# Designing a nanobody against an Epilithonimonas DUF4269 protein

The target is a DUF4269 domain-containing protein from Epilithonimonas. The site lies mostly on helices and loops toward its C-terminus, where hydrophobic side chains sit among charged ones.

Target sequence: MNFLNLEYLKNGSEVQKRIFQVLENHQIFQKLKTYNPILAGTFPIEINIEGSDLDIILETDDFEILKKLLIIEFQDQEQFSINLIEINDVESLVCKFQLEEFLVELFAQDRPTHLQNAYLHMIKEFEILEREGDEFRRKIIELKEQGFKTEPAFAKLLGLSGDPHVELLKY

The binder is a nanobody (VHH) with this starting sequence: QVQLQESGGGLVQPGGSLRLSCAASGTTIKYLAMGWYRQAPGKERELVASIIPLNRTFYAESVEGRFTISRDNVKNTLYLQMNSLKPEDTAMYYCRDEITLSWGQGTQVTVSS

The two are predicted to dock like this:
């Protein structure tokens, strides 16, 4: 499965096909192409629940230029917000807005998107889901519906101790 | 306690080849995201190649088609096969554990006529 483009969504679940349609209709990846966008999170690997966001990760070494672009392109969308924050001493940009029925979260760091935690977690989680099968997937979804975040849910079912966000990447 | 030790650098003529090795201890590289970086004099360290779970590989445009990243899970060793070397490839090369963000000590590659 190639998660670096949106082609897999076209033949996926009904919600995945809908996401493809929404992202293509609004040219999201085309508008952001120089920032190496990747769709990450739960929809690509089909562990989404009601209210799951569309998570798109970006790479930039100039947050002010990206911030200006996101304002120009998306500020008129409902629920638009944009913030520069720091996560574990790493400068990050978080931009959120409503796009049709989805809440989109754009997340940028000065790091290749294929090496960002959101992508690495998704690839690891995909590997585990493929290995463990449908019953494990169902249990992950159940834990998430009870309020667990994704990585803690995986850590619980796998019996991992410590910080789920770190330990899962080593699993 | 992750330790990374690069080797295989050296002096080579343009068009030549080298294979860099990164021996890892304190971790099992099979499951990790790993990278090769390089730093030329006066330049910032740059990503050259990555390998992540499911053996997916990524290359900087400047080396694509010439360099190949791989790993040997039995030897717990990451490799960078560098072919068709150019003077512009002259740099200190580092391997990195992309999970813990740990660096090796580096190995020098010098490409000169």
């Amino acid at each position: 499965m190639n998660f670096l483009n949106l082609e897999y969504l076209k033949n996926g679940s009904e919600v995945q096909k809908r996401i493809f349609q929404v992202l293509e209709n609004h040219q999201i990846f085309q508008k952001l192409k120089t920032y190496n966008p990747i769709l990450a999170g739960t929809f690509p690997i089909e562990i989404n629940i009601e209210g799951s966001d569309l998570d798109i990760i970006l790479e930039t070494d100039d947050f002010e230029i990206l911030k200006k672009l996101l304002i120009i392109e998306f500020q008129d969308q409902e629920q638009f917000s944009i913030n520069l924050i720091e996560i574990n001493d790493v400068e990050s940009l978080v931009c959120k807005f409503q796009l049709e029925e989805f809440l989109v979260e754009l997340f940028a760091q000065d790091r290749p998107t294929h090496l960002q935690n959101a992508y690495l977690h998704m690839i690891k989680e995909f590997e585990i889901l493929e290995r463990e099968g449908d019953e494990f997937r169902r249990k992950i979804i159940e834990l998430k519906e009870q309020g667990f975040k994704t990585e803690p849910a995986f850590a619980k079912l796998l019996g991992l101790s410590g910080d789920p966000h770190v330990e899962l990447l080593k699993y | 306690q992750v330790q990374l030790q690069e080797s295989g650098g050296g002096l080579v003529q343009p068009g030549g080849s080298l294979r860099l090795s990164c021996a890892a201890s304190g971790t099992t590289i099979k499951y990790l995201a790993m990278g090769w970086y390089r730093q030329a004099p006066g330049k910032e360290r740059e990503l050259v190649a990555s390998i992540i779970p499911l053996n997916r590989t990524f290359y900087a445009e400047s080396v694509e088609g010439r360099f190949t990243i791989s790993r040997d899970n039995v030897k717990n060793t990451l490799y960078l096969q560098m072919n068709s070397l150019k003077p512009e490839d002259t740099a200190m090369y580092y391997c990195r554990d992309e999970i813990t963000l740990s660096w090796g000590q580096g190995t020098q590659v010098t490409v000169s006529s």

Residues are numbered sequentially along each chain, not by an antibody scheme. In the starting complex, the binder's CDR2 lies against target His114 and the helix carrying Tyr119, Leu120, Phe126 and Glu127. CDR1 reaches target Leu120, Lys124, Lys170 and Tyr171, while CDR3 meets target Arg111, Leu115, Leu169 and Lys170.

All structures and binding outcomes here are computer predictions, not measurements. Each variant is made from the best design so far, called the reference, and compared with it.

## 1. I99M

Binder Ile99, in CDR3, rests against target Leu169 and Lys170. What happens when I99M replaces its branched side chain with a longer, more flexible one?

Predicted binding is reduced, so the starting design remains the reference. Met99 still meets target Leu169 but loses Lys170. The compact shape of isoleucine probably fits this spot better, even though both side chains are hydrophobic.

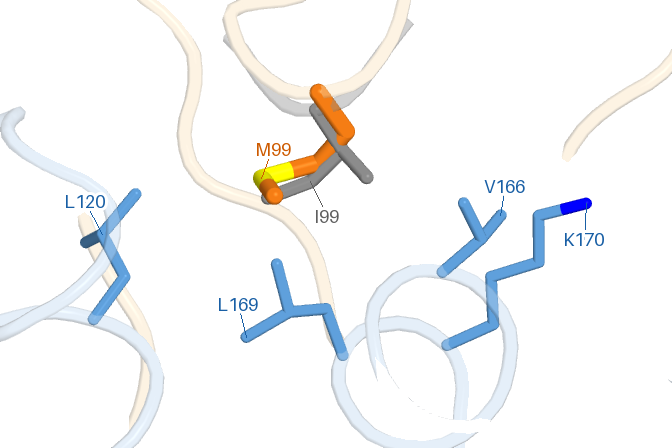
The I99M edit beside target Leu120, Val166, Leu169 and Lys170, with the old side chain in gray, the new one in orange and target residues in blue. Only one of the repeated predictions is pictured each time, with dashes for its possible hydrogen bonds; some don't hold up in repeat predictions, and the text doesn't count them.

## 2. L101Y

Leu101 in the binder's CDR3 only grazes target Arg111. How does the design respond when L101Y puts an aromatic ring there?

The variant comes out ahead in the prediction and becomes the reference. Tyr101 now lies against target Arg111. An aromatic ring offers a broad face to arginine's flat, positively charged group, which may explain the gain.

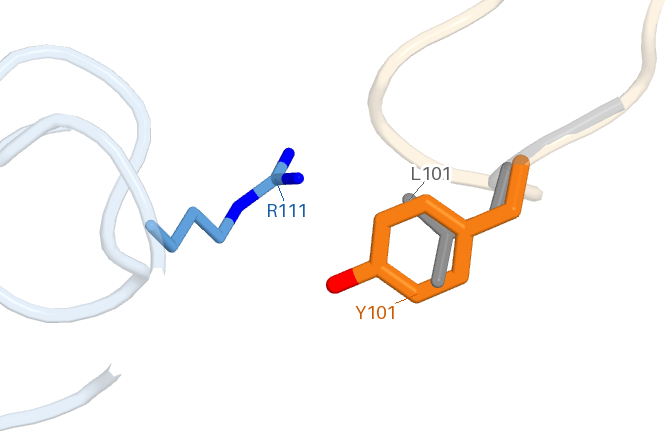
The L101Y edit with target Arg111.

## 3. S50Q and L54T

In the binder's CDR2, Ser50 forms a hydrogen bond with target His114, and Leu54 contacts target Phe126 and Glu127. What follows when S50Q lengthens the first side chain and L54T shortens the second?

Predicted binding is much weaker, and neither edit is kept. The binder cannot be placed reliably on the target, so there are no new contacts to read. Glutamine may crowd target His114, and threonine may cover less of Phe126, but this variant cannot separate the two effects.

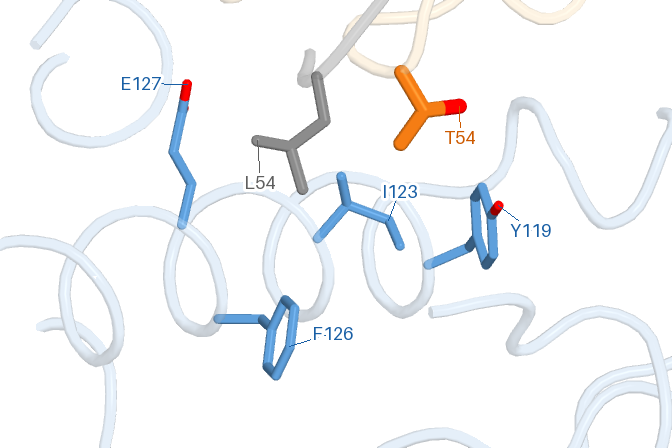
The L54T edit with target Tyr119, Ile123, Phe126 and Glu127.

## 4. I52Q

In the reference, Ile52 of the binder's CDR2 sits against target Tyr119, Leu120 and Ile123. What does a polar amide do here, as in I52Q?

This variant is expected to be a far weaker binder and is set aside. Its modelled complex is too uncertain to interpret. The likely cause is that this face of the target helix is hydrophobic, so a glutamine buried against it would give up water with little hydrogen bonding in return.

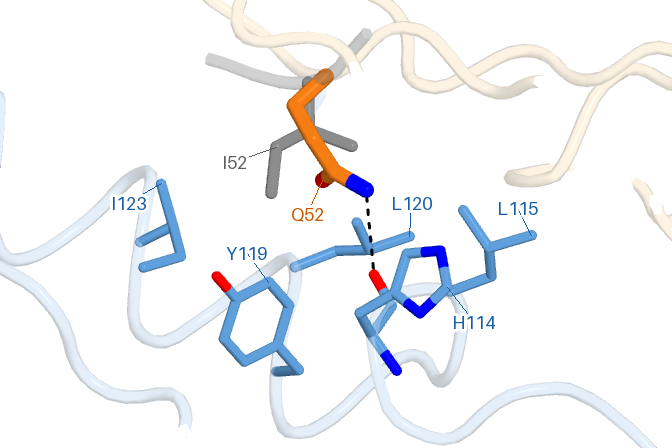
The I52Q edit among target His114, Leu115, Tyr119, Leu120 and Ile123.

## 5. S50T and I52V

S50T adds a methyl group to the binder serine that hydrogen-bonds to target His114. I52V removes a carbon from the isoleucine touching target Tyr119, Leu120 and Ile123. How do these conservative edits fare together?

The pair comes out behind in the prediction, and the reference stays. Thr50 keeps the hydrogen bond and also touches target Leu115. Val52 holds on to target Leu120 and Ile123 but no longer reaches Tyr119, and binder Arg56 loses its contact with Ile123. Thinner coverage of the helix is a plausible reason, although the threonine may also contribute.

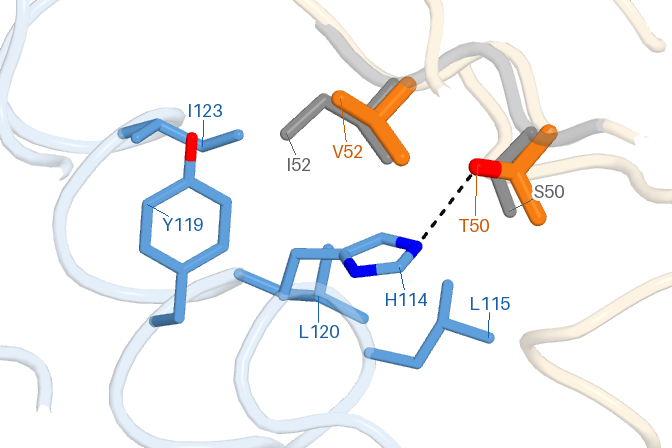
The I52V and S50T edits with target His114, Leu115, Tyr119, Leu120 and Ile123.

## 6. Y31I and F58L

Binder Tyr31, in CDR1, touches target Tyr171 and makes a backbone hydrogen bond to Lys124. Binder Phe58, in CDR2, lies against target Leu4 and His114. What if Y31I and F58L exchange both rings for aliphatic side chains?

Predicted binding is greatly reduced, so both rings stay. No dependable arrangement of the complex emerges. Leucine may lack the flat surface needed against target His114, or isoleucine, which branches close to the backbone, may disturb CDR1. Either edit or both could be responsible.

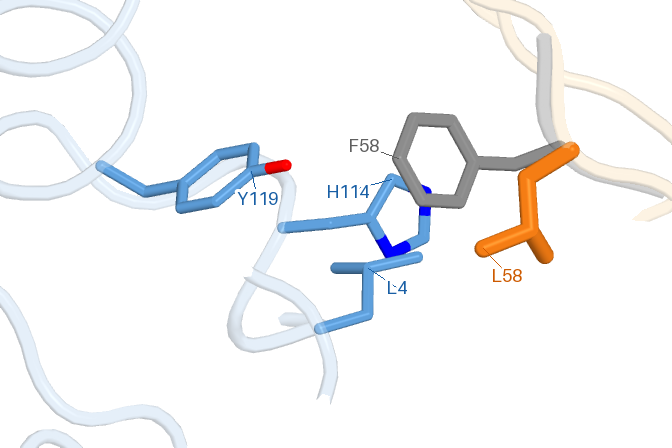
The F58L edit with target Leu4, His114 and Tyr119.

## 7. E98L

Glu98 in the binder's CDR3 forms a salt bridge and a backbone hydrogen bond with target Arg111, and also touches Leu115. What is the effect of E98L, which trades the charge for hydrophobic surface?

The variant falls far behind in the prediction and is dropped. Its position on the target is unresolved. Leucine could in principle suit target Leu115, but it cannot pair with Arg111, so the missing negative charge is the likely problem.

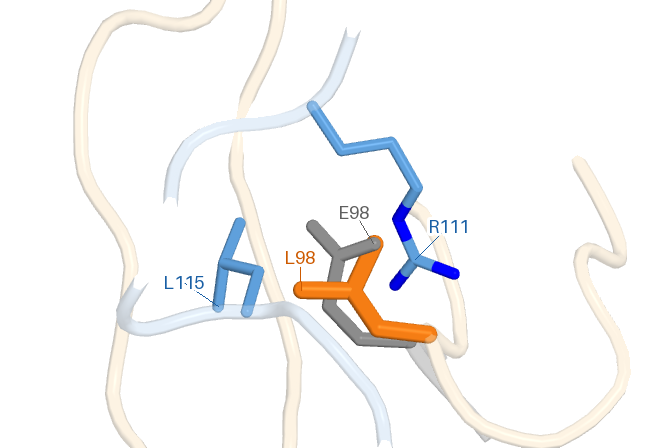
The E98L edit with target Arg111 and Leu115.

## 8. S50H

Binder Ser50 offers its small hydroxyl to target His114. Histidine can also form hydrogen bonds, so how does S50H compare?

Predicted binding is far weaker, and Ser50 is retained. With no trustworthy structure for the variant, the reason has to be inferred. There is probably too little room for a ring beside target His114 and Leu115, whatever bonds it could make.

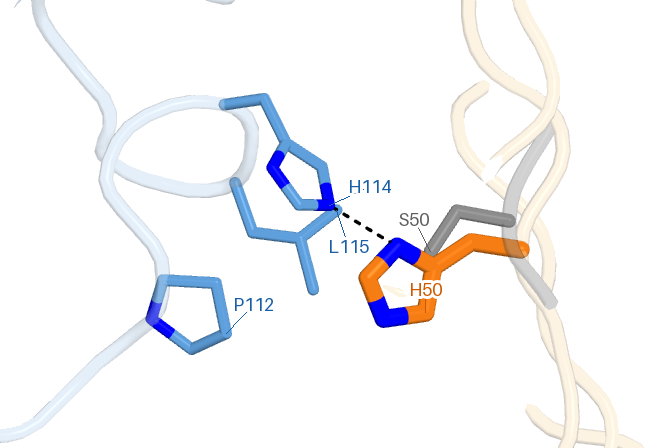
The S50H edit with target Pro112, His114 and Leu115.

## 9. T100F

Thr100 in the binder's CDR3 makes only glancing contact with target Lys170. What comes of placing a large hydrophobic ring there with T100F?

The variant is expected to be a weaker binder and is not carried forward. Phe100 does reach target Val166 and Lys170, but its binder neighbour Ile99 loses contact with Lys170. The ring may gain its place at the expense of a more useful contact, the same one lost with I99M.

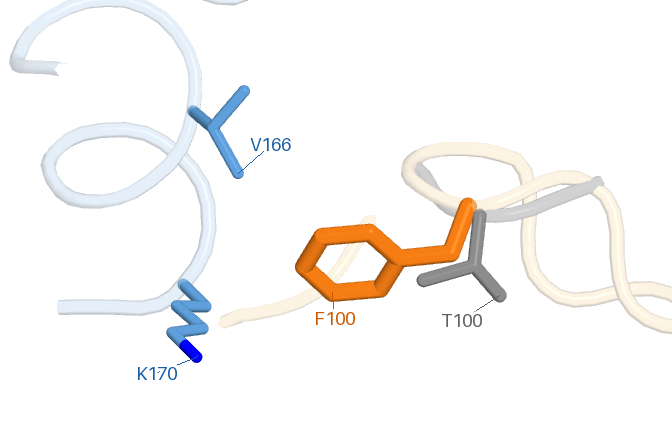
The T100F edit with target Val166 and Lys170.

## 10. T28I and R56L

Binder Thr28, in CDR1, has no consistent contact with the target. Binder Arg56, in CDR2, hydrogen-bonds to the backbone of target Met1 and leans on Ile123. What happens when T28I and R56L make both positions hydrophobic?

Predicted binding is improved, and both edits join L101Y in the new reference. Leu56 gives up the hydrogen bond but stays against target Ile123, which binder Leu54 now touches too. Ile28 still makes no lasting contact. A closer hydrophobic cluster around target Ile123 could explain the gain, but neither edit is tested alone, so the credit belongs to the pair.

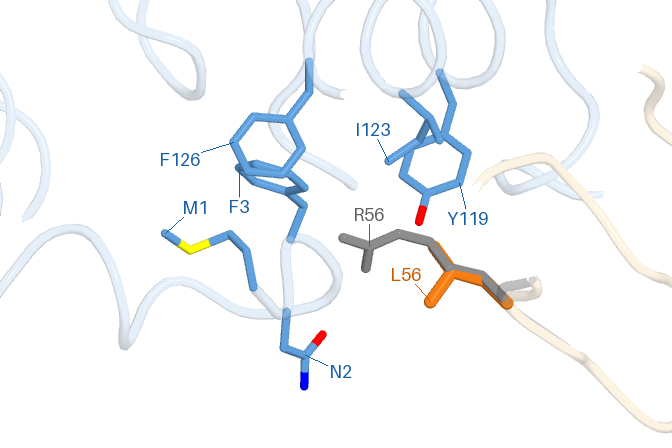
The R56L edit with target Met1, Asn2, Phe3, Tyr119, Ile123 and Phe126.

## 11. R96I

Arg96, at the base of the binder's CDR3, lies near target Arg111, bringing two positive charges together. What does removing one of them with R96I do?

Predicted binding drops sharply, so Arg96 stays. The variant yields no reliable binding geometry, and the known contacts do not explain the loss. Arg96 may support the shape of CDR3, perhaps by helping to position binder Glu98. An apparent repulsion says little about what else a residue does.

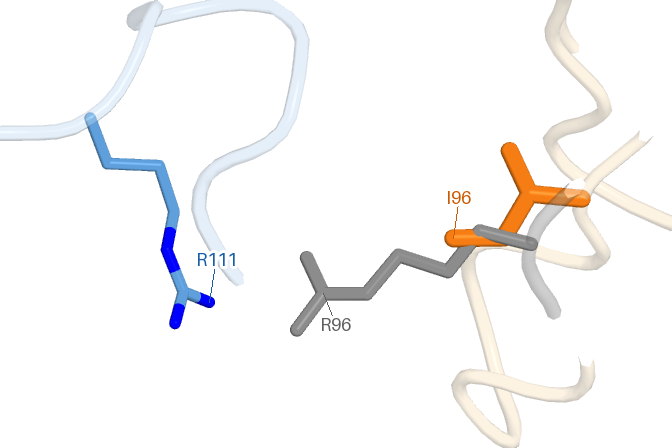
The R96I edit with target Arg111.

## 12. L32T and P53S

Binder Leu32, in CDR1, contacts target Lys170, and binder Pro53, in CDR2, contacts target Lys124. How do the small polar side chains of L32T and P53S perform?

Predicted binding is essentially unchanged, and the reference is kept. Thr32 loses target Lys170 and only brushes Leu169. Ser53 touches target Ile123 and Lys124 and hydrogen-bonds to the latter, while binder Phe58 picks up target Tyr119. Gains in CDR2 may offset a loss in CDR1.

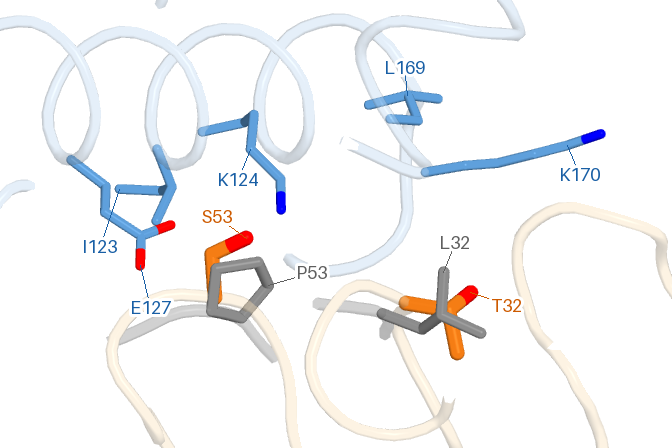
The P53S and L32T edits with target Ile123, Lys124, Glu127, Leu169 and Lys170.

## 13. L32T and N55D

L32T again replaces the binder leucine that meets target Lys170. Its partner is now N55D, which adds a negative charge at a CDR2 position with no regular target contact. How does this combination fare?

It comes out behind in the prediction and is discarded. Thr32 again just skims target Leu169, Asp55 finds no stable partner on the target, and binder Ile99 loses target Lys170. This fits the idea that L32T has a cost that P53S can offset, though a penalty from the new charge cannot be excluded.

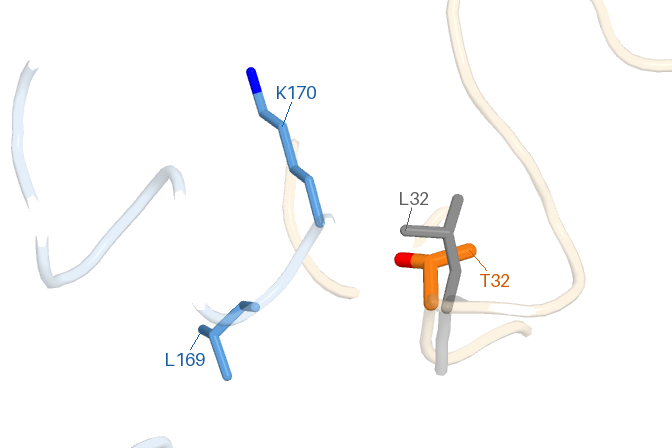
The L32T edit with target Leu169 and Lys170.

## 14. S50K

S50K replaces the binder's hydrogen-bond partner for target His114 with a long, flexible, positively charged side chain. What does lysine do in this position?

The variant is expected to be a much weaker binder, leaving the reference in place. Its placement on the target is uncertain. As with histidine, size is a likely cause, and burying a charge could add to the cost.

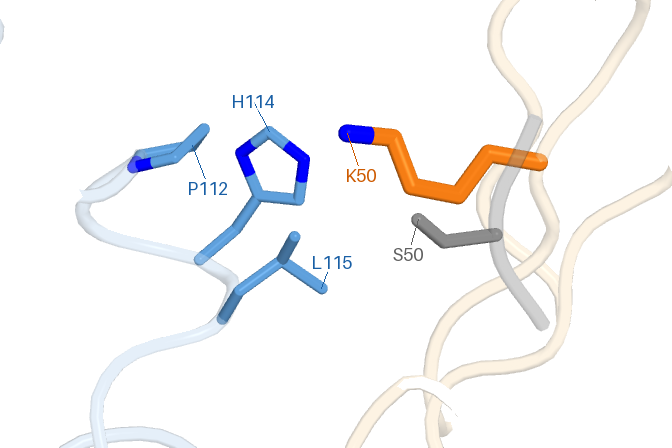
The S50K edit with target Pro112, His114 and Leu115.

## 15. Y31K

Binder Tyr31 rests on target Tyr171, while its backbone hydrogen-bonds to target Lys124. What changes when Y31K swaps the ring for a lysine?

Predicted binding is about the same, and the edit is not adopted. Lys31 keeps both interactions and also touches target Lys170. A backbone bond needs no particular side chain, and lysine's long hydrocarbon stem can apparently stand in for the ring. This makes F58L the more likely source of the loss in variant 6, although isoleucine at position 31 may behave differently from lysine.

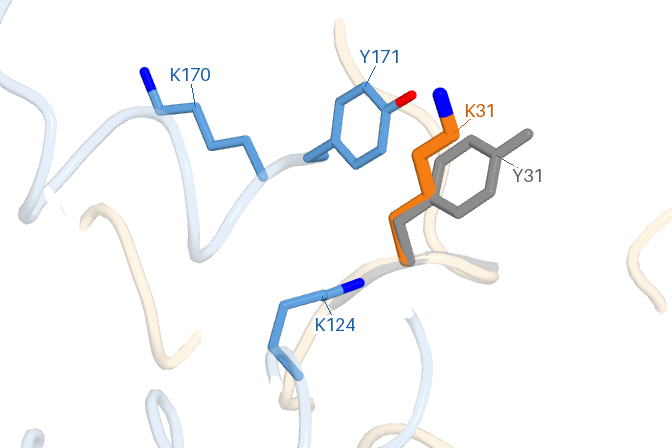
The Y31K edit with target Lys124, Lys170 and Tyr171.

## The resulting design

The best design is variant 10, which carries T28I, R56L and L101Y: QVQLQESGGGLVQPGGSLRLSCAASGTIIKYLAMGWYRQAPGKERELVASIIPLNLTFYAESVEGRFTISRDNVKNTLYLQMNSLKPEDTAMYYCRDEITYSWGQGTQVTVSS

Its predicted binding is much stronger than that of the starting nanobody, and its interface is modelled with confidence.

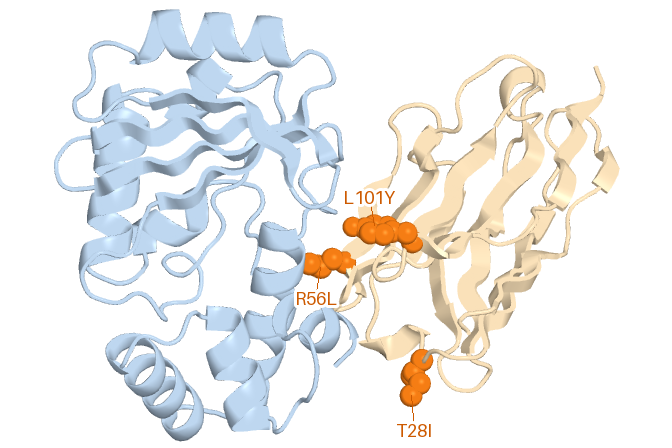
The whole final complex, with the target in pale blue, the binder in pale orange and the side chains changed by T28I, R56L and L101Y as orange spheres.

## What this target wants from a binder

The predictions favor hydrophobic coverage of the target helix from Tyr119 to Glu127. Binder Ile52, Leu54 and Leu56 gather around target Ile123, with binder Ala33 against target Leu120. Position 52 appears to need a nonpolar side chain, and Leu56 is supported only together with Ile28. At target His114, the preferred arrangement is a small hydrogen-bonding serine at binder position 50 and probably an aromatic ring at 58.

Around target Arg111, the predictions favor an acidic residue at binder position 98 and arginine at 96, despite its charge. Tyrosine at 101 also improves predicted binding, although its contact with Arg111 is not a steady feature of the final model. Near the target's C-terminus, binder Ile99 and probably Leu32 are best kept as branched hydrophobic residues against target Lys170. Binder position 31 accepts either tyrosine or lysine.

The edits to avoid, according to the predictions, are those that add bulk at binder position 50, make position 52 polar, or replace the charged residues at 96 and 98 with hydrophobic ones. Larger or longer side chains at 99 and 100 also call for caution, since every variant that loses the contact between binder position 99 and target Lys170 is predicted to bind more weakly.